Client: The target is an AraC effector-binding domain-containing protein from Lactobacillaceae, possibly just one domain of it: MSFEIVTLSKQLIAGLTTVLPTPESFDDISAMSKVKSEYLKKYKQEASKLAKFAQDENVYGINFNDANQNYLVGVKVNDVPTGYASFSTPAGIFAKFTTKAADRNQIDQFIGAAYGELGQSDEYGIGGNYNLEVVNNFVNDADTFTLFLPAVKK

The starting design is an 87-residue minibinder: MRPLTPEEEREAFRAALRKLQAAILDPGRRPAEGLTREEARAVLRFLRAAAEDKRAMKNVYYWLGGAPGFLERLLEELERRYGEEER

Folding the sequences together gives this model.
């Protein structure tokens, strides 16, 4: 697996958020993937309401951790519409990973592999405790999944 | 003193992970600060197991790699305090 370093501007994502289950070991991703999968189905039922505020046709996912493991799914906006949660990604450099669209468990396995690749890099390190998922071209049935991991130069 | 049961280890791991995720957000805090003995031992055992398998190590970066140097400092602290006890 390889990655491209890109520069992104500040982005504001608005949508729905949920708390993911705490894993029982470092290898335990299935409970998280199941909850994300169910939540994405729920999000699809609400997606048309958010579409009118969206700056593009992508669906964005934010995994961000504090004492909880959090997942936000939504659209890129200029301003957060009333009643929605939000996450702002800082401007900076990111490691970009792309794969074919797949089921949620395969996507979360891909995310883990991406962290391993960036974490073991000689040139770059992981630069934040969040990541950004992008599903392109939602209108025409997505065929790619893109992950942006915040990065720092070593 | 005596080994944890698998259920006790899973619970200790879950509690530790929540604390470690909060510690990642605070650069002035020692990584293992606030972990109980059981929590620290569970994390160290799981980290050692992951170190023997590069595939498993990728998942450690997913959970604990979010701040530069945090994982390395965490492992150093856990090995210093508990390393001989857990061998």
């Amino acid at each position: 697996m390889s990655f491209e370093i890109v520069t992104l501007s500040k982005q504001l994502i608005a949508g729905l958020t949920t708390v993911l289950p705490t894993p029982e070991s470092f290898d335990d991703i299935s409970a998280m993937s199941k909850v994300k999968s169910e939540y994405l189905k729920k999000y699809k039922q609400e997606a048309s309401k958010l579409a009118k505020f969206a700056q593009d046709e992508n669906v964005y996912g934010i995994n961000f951790n504090d004492a909880n493991q959090n997942y936000l799914v939504g659209v890129k906006v200029n301003d957060v519409p009333t009643g929605y949660a939000s996450f702002s990604t800082p401007a900076g450099i990111f490691a970009k990973f792309t794969t074919k669209a797949a089921d949620r468990n395969q996507i979360d396995q891909f995310i883990g592999a991406a962290y391993g690749e960036l974490g073991q890099s000689d040139e770059y390190g992981i630069g934040g405790n969040y990541n950004l998922e992008v599903v392109n071209n939602f209108v025409n049935d997505a065929d790619t999944f893109t992950l942006f991991l915040p990065a720092v130069k070593k | 003193m005596r080994p944890l049961t698998p259920e006790e280890e899973r619970e200790a791991f879950r509690a530790a992970l929540r604390k470690l995720q909060a510690a990642i957000l605070d650069p002035g805090r020692r990584p293992a600060e606030g972990l109980t003995r059981e929590e620290a031992r569970a994390v160290l055992r799981f980290l050692r197991a992951a170190a023997e398998d590069k595939r498993a190590m990728k998942n450690v970066y997913y959970w604990l790699g979010g701040a530069p140097g945090f994982l390395e400092r965490l492992l150093e602290e856990l090995e210093r305090r508990y390393g001989e006890e857990e061998r």

How does it sit?

Consultant: The structures and binding effects here are all computed, and however plausible, none is measured. The binder's three helices gather around a target loop running from Thr22 to Asp28, with binder Phe13, Phe46, Leu47, Val60, Trp63 and Leu64 surrounding target Phe26. Helix 1 forms salt bridges to target Glu24, while helix 3 extends to a patch around target Tyr115.

Client: Binder Val60, in helix 3, rests against target Phe26. What does Val60 to Tyr do?

Consultant: Predicted affinity falls sharply, so the starting design remains the parent, the best design so far and the basis of the next mutant. Tyr60 still meets target Phe26, but contacts shift elsewhere, and binder Gln21 loses target Asn65. The bulky ring may change how the binder seats.

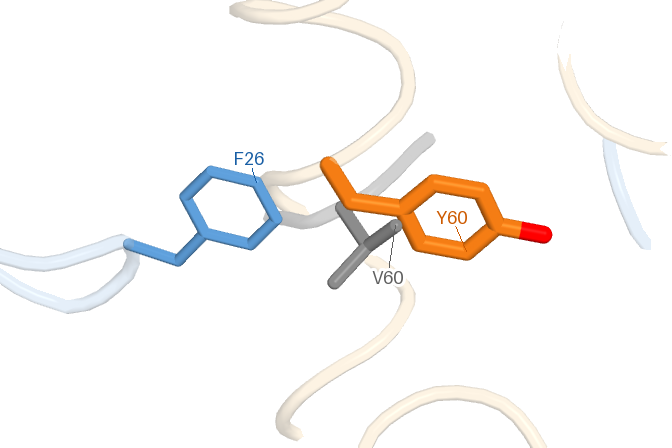
Val60 to Tyr beside target Phe26, with the old side chain gray, the new one orange and target residues blue. Here and below, any dashes link polar atoms that lie close in one sampled model; the description keeps to bonds found in a majority of the models.

Client: In the same helix, Tyr62 touches target Met32, Ile111 and Tyr115. What about Tyr62 to Trp?

Consultant: Predicted binding is stronger, and this mutant becomes the parent. Trp62 keeps those partners and adds target Ile29, Asp108 and Gly112. Its broader ring probably covers this largely nonpolar patch more fully.

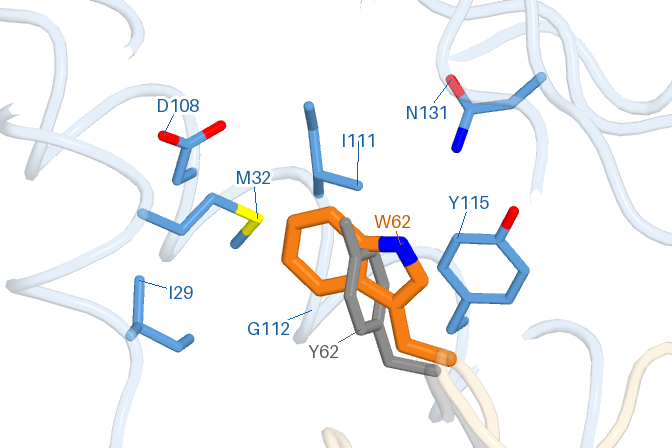
Tyr62 to Trp among target Ile29, Met32, Asp108, Ile111, Gly112 and Tyr115.

Client: Its neighbor Trp63 lies against target Pro23, Phe26 and Gln69. How does Trp63 to Gln fare?

Consultant: It is a poorer predicted binder. Gln63 keeps target Phe26 and hydrogen-bonds to target Gln69, but no longer reaches the proline. The polar bond apparently cannot replace the ring's broad surface.

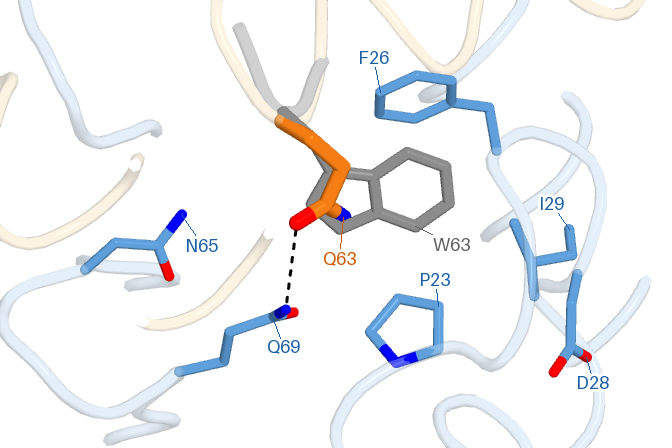
Trp63 to Gln near target Pro23, Phe26 and Gln69.

Client: Gln21 in helix 1 touches target Asn65, and Ala56 in helix 3 touches target Phe26 and Asp27. Suppose Gln21 to Arg comes with Ala56 to Lys?

Consultant: The calculation disfavors the pair. Arg21 hydrogen-bonds to target Gln69, while Lys56 finds no lasting partner despite the nearby aspartate. Losing alanine's close fit may matter, but the two effects cannot be separated.

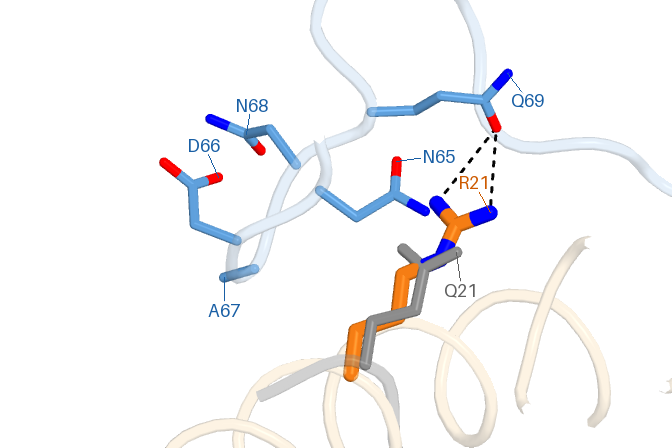
Gln21 to Arg beside target Asn65 through Gln69.

Client: Back at binder Val60, against target Phe26, what about Val60 to Met?

Consultant: Predicted affinity falls. Met60 still touches target Phe26, but binder Ala50 loses its contact with that ring. A longer side chain, even a flexible one, may disturb the surrounding fit.

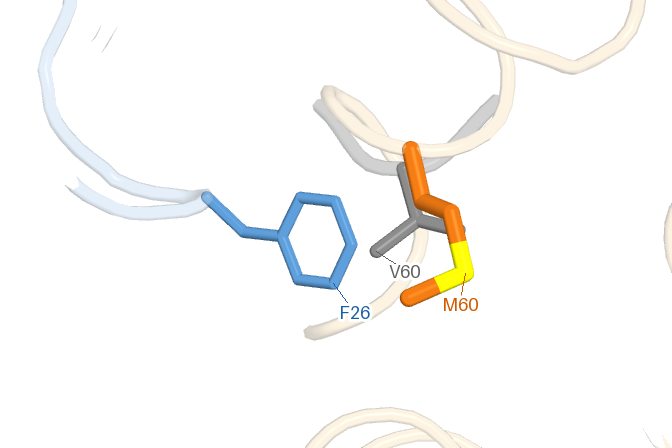
Val60 to Met beside target Phe26.

Client: And Trp63 to Ile, replacing the binder ring that meets target Pro23, Phe26 and Gln69?

Consultant: That is a large predicted loss. Ile63 retains target Pro23 and Phe26 but not Gln69, and binder Phe13 loses the proline. Being hydrophobic seems insufficient here without tryptophan's reach and flat shape.

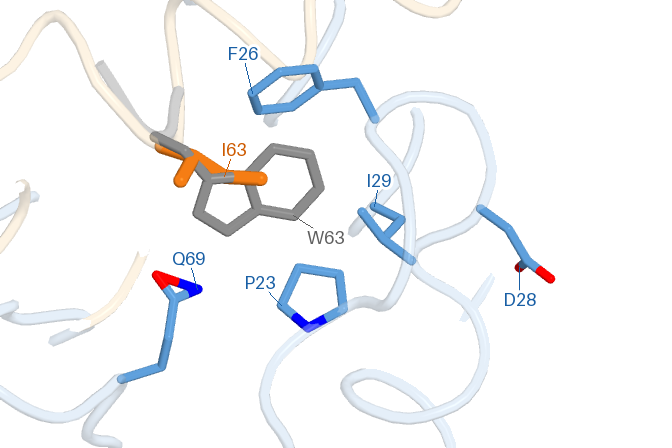
Trp63 to Ile near target Pro23, Phe26 and Gln69.

Client: What does Val60 to Leu do at the binder's contact with target Phe26?

Consultant: Predicted binding is much weaker. Leu60 still meets that ring, but binder Ala50 and Ala56 no longer do. Tyrosine, methionine and leucine are all larger than valine, which suggests limited room, although size alone does not explain their order.

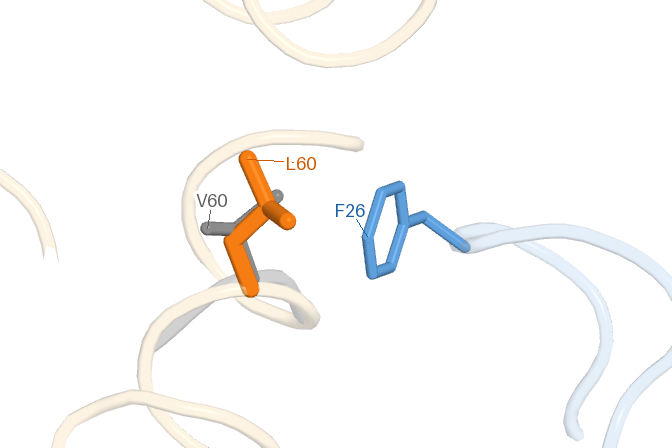
Val60 to Leu beside target Phe26.

Client: Leu47 in helix 2 contacts target Phe26, and Gly65, in the loop after helix 3, grazes target Ile126. What about Leu47 to Phe with Gly65 to Phe?

Consultant: The pair is strongly disfavored by the calculation. No reliable bound arrangement emerges, so there are no new contacts to interpret. The loop may need glycine's small size or flexibility, but either substitution could be responsible.

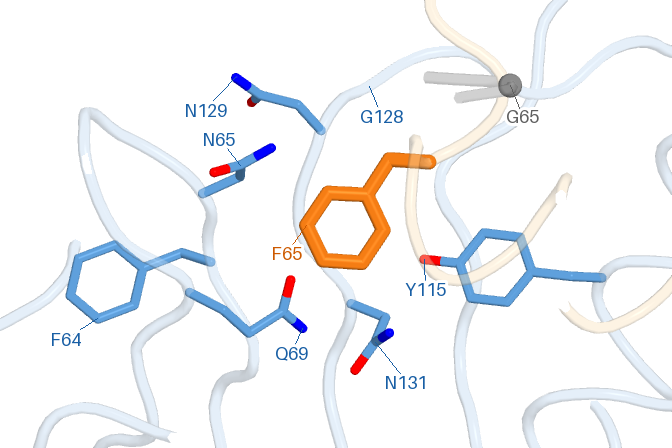
Gly65 to Phe near target Phe64, Asn65, Tyr115, Gly128 and Asn129.

Client: Leu17 in helix 1 touches target Thr22 and Pro23. Asn59 in helix 3 touches target Ile29 and hydrogen-bonds to the backbone of target Phe26. What about Leu17 to Arg with Asn59 to Lys?

Consultant: Predicted affinity falls steeply, and the binder cannot be placed with confidence. Long, charged side chains plausibly suit neither a nonpolar contact nor a close backbone bond, though their separate costs are unknown.

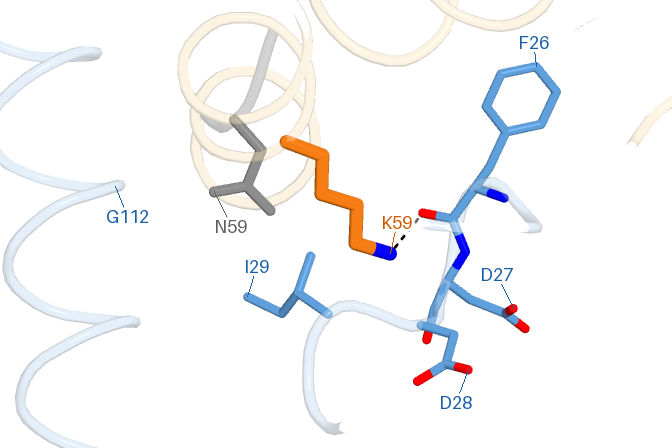
Asn59 to Lys near target Phe26 through Ile29 and Gly112.

Client: Lys58 in helix 3 lies against target Ala113 and Gly116. How does Lys58 to Ser compare?

Consultant: It is a better predicted binder, and Ser58 joins Trp62 in the parent. Serine only brushes target Gly112, Ala113, Tyr115 and Gly116, while binder Trp63 trades target Phe26 for Ile29. A short side chain may sit more easily against this target helix, but the contacts offer no clear explanation.

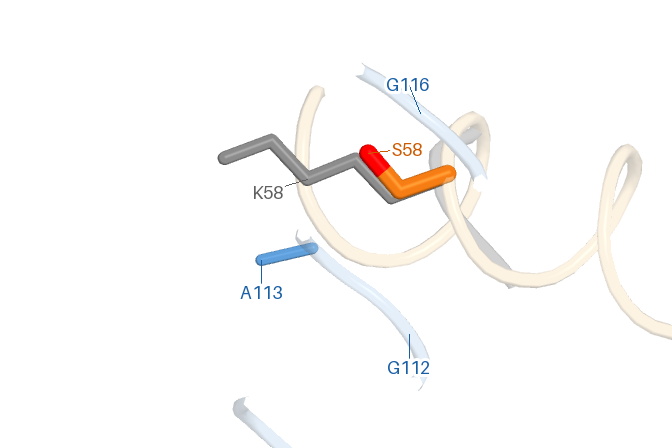
Lys58 to Ser opposite target Gly112, Ala113 and Gly116.

Client: Binder Gln21 now hydrogen-bonds to target Asn65, and binder Trp63 meets target Pro23, Ile29, Met32 and Gln69. What about Gln21 to His with Trp63 to Thr?

Consultant: Predicted binding weakens. His21 touches target Asn65 and Gln69 without a hydrogen bond, and Thr63 reaches only target Phe26. That fits the earlier losses on removing this tryptophan, though histidine may contribute.

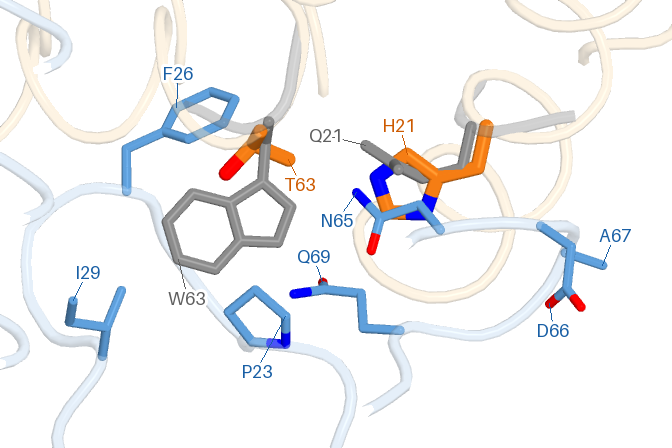
Trp63 to Thr and Gln21 to His near target Pro23, Phe26, Ile29, Asn65 and Gln69.

Client: Binder Trp62 covers target Met32, Asp108, Ile111, Gly112 and Tyr115. What happens with Trp62 to Arg?

Consultant: The result is a predicted loss. Arg62 forms a salt bridge with target Asp108, but gives up target Met32 and Gly112 and comes close to target Lys36. Repulsion between the positive charges and reduced packing probably outweigh the bridge.

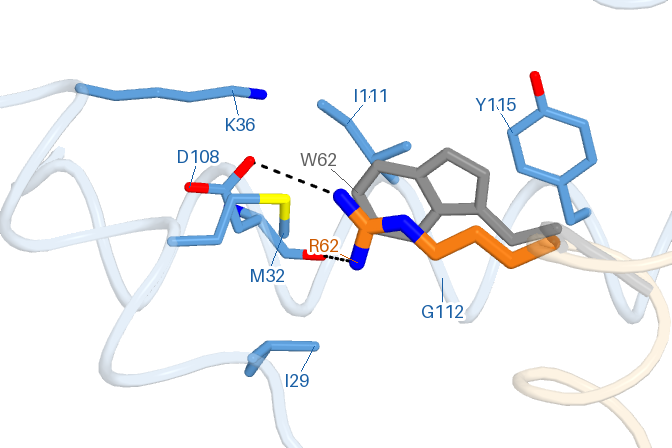
Trp62 to Arg among target Met32, Lys36, Asp108, Ile111 and Tyr115.

Client: Arg14 in helix 1 touches target Thr22 and forms a salt bridge with target Glu24, while binder Leu47 meets target Phe26. What about Arg14 to Gln with Leu47 to Trp?

Consultant: Predicted affinity rises, and both substitutions enter the parent. Gln14 lies along target Thr22, Pro23 and Glu24, hydrogen-bonding to the threonine's backbone, while Trp47 only skims target Phe26. Binder Gln21 also switches its hydrogen bonding from target Asn65 to target Gln69 and the Ala67 backbone. A closer fit of helix 1 may explain the gain, but neither substitution can be credited alone.

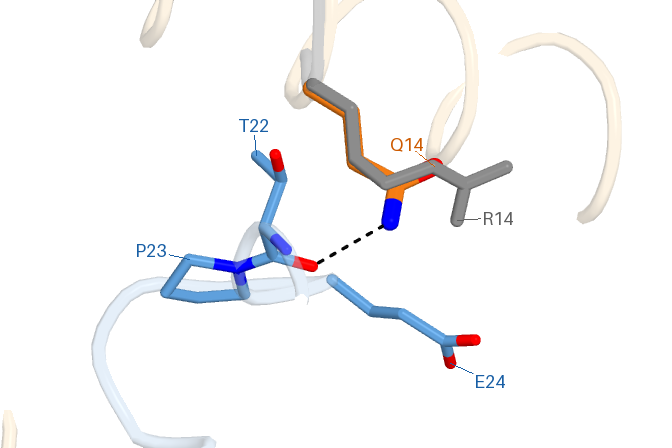
Arg14 to Gln beside target Thr22, Pro23 and Glu24.

Client: Binder Gly65 makes only glancing contact with target Ile126. How about Gly65 to Thr?

Consultant: This mutant is a poorer predicted binder. Thr65 makes fuller contact with target Ile126, but binder Gln21 loses its new hydrogen bonds. A side chain here may strain the loop or nudge the binder out of position.

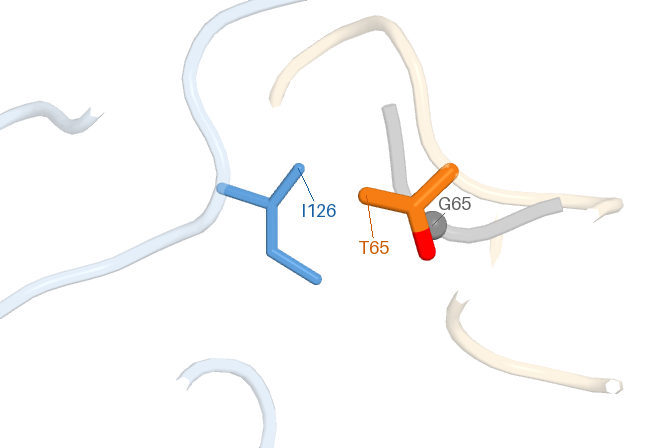
Gly65 to Thr beside target Ile126.

Client: Tyr61 in helix 3 spans target Tyr115, Gly119, Gln120 and Ile126. What does Tyr61 to Val do?

Consultant: Predicted binding is essentially unchanged, and the parent keeps tyrosine. Val61 touches only target Tyr115, suggesting that the ring's other contacts add little.

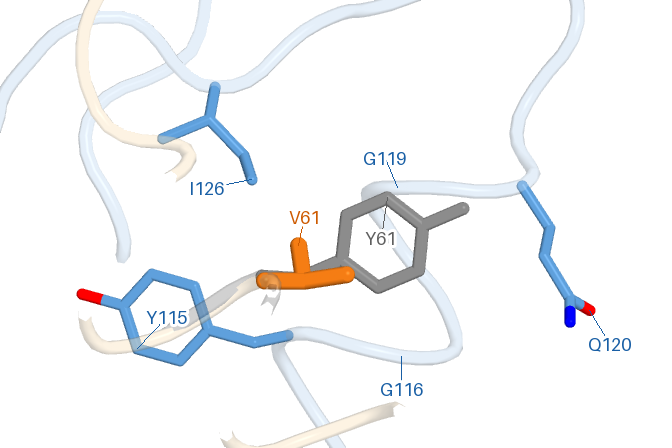
Tyr61 to Val near target Tyr115, Gly119, Gln120 and Ile126.

Client: Which design comes out best overall?

Consultant: The one carrying Arg14 to Gln, Leu47 to Trp, Lys58 to Ser and Tyr62 to Trp. It is a far better predicted binder than the start, with a confidently modelled interface: MRPLTPEEEREAFQAALRKLQAAILDPGRRPAEGLTREEARAVLRFWRAAAEDKRAMSNVYWWLGGAPGFLERLLEELERRYGEEER

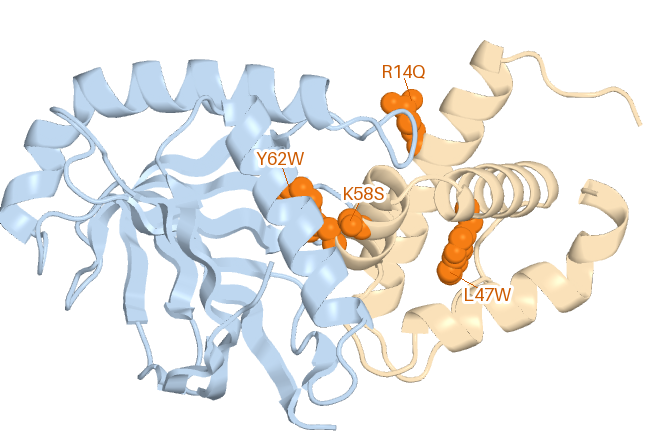
The final complex, with the target pale blue, the binder pale orange and side chains that differ from the start as orange spheres.

Client: What does this target want from a binder?

Consultant: The predictions favor a snug nonpolar enclosure for target Phe26, including binder Phe13, Phe46, Ala50, Ala56 and Leu64, with compact valine at 60. They favor tryptophan at binder position 62, over target Met32, Ile111 and Tyr115, and at 63, between target Pro23 and Gln69. Small residues suit binder positions 58 and 65, serine and glycine respectively, while 61 tolerates valine. The best design also hydrogen-bonds to target loop backbones through Gln14, Gln21, Asn59 and Gly66, though no mutant isolates those bonds.

The predictions disfavor enlarging binder Val60, shrinking Trp63, or putting arginine at 62 or threonine at 65. Long, positive side chains at binder positions 17, 21, 56 and 59 also look risky, though that evidence comes only from paired substitutions.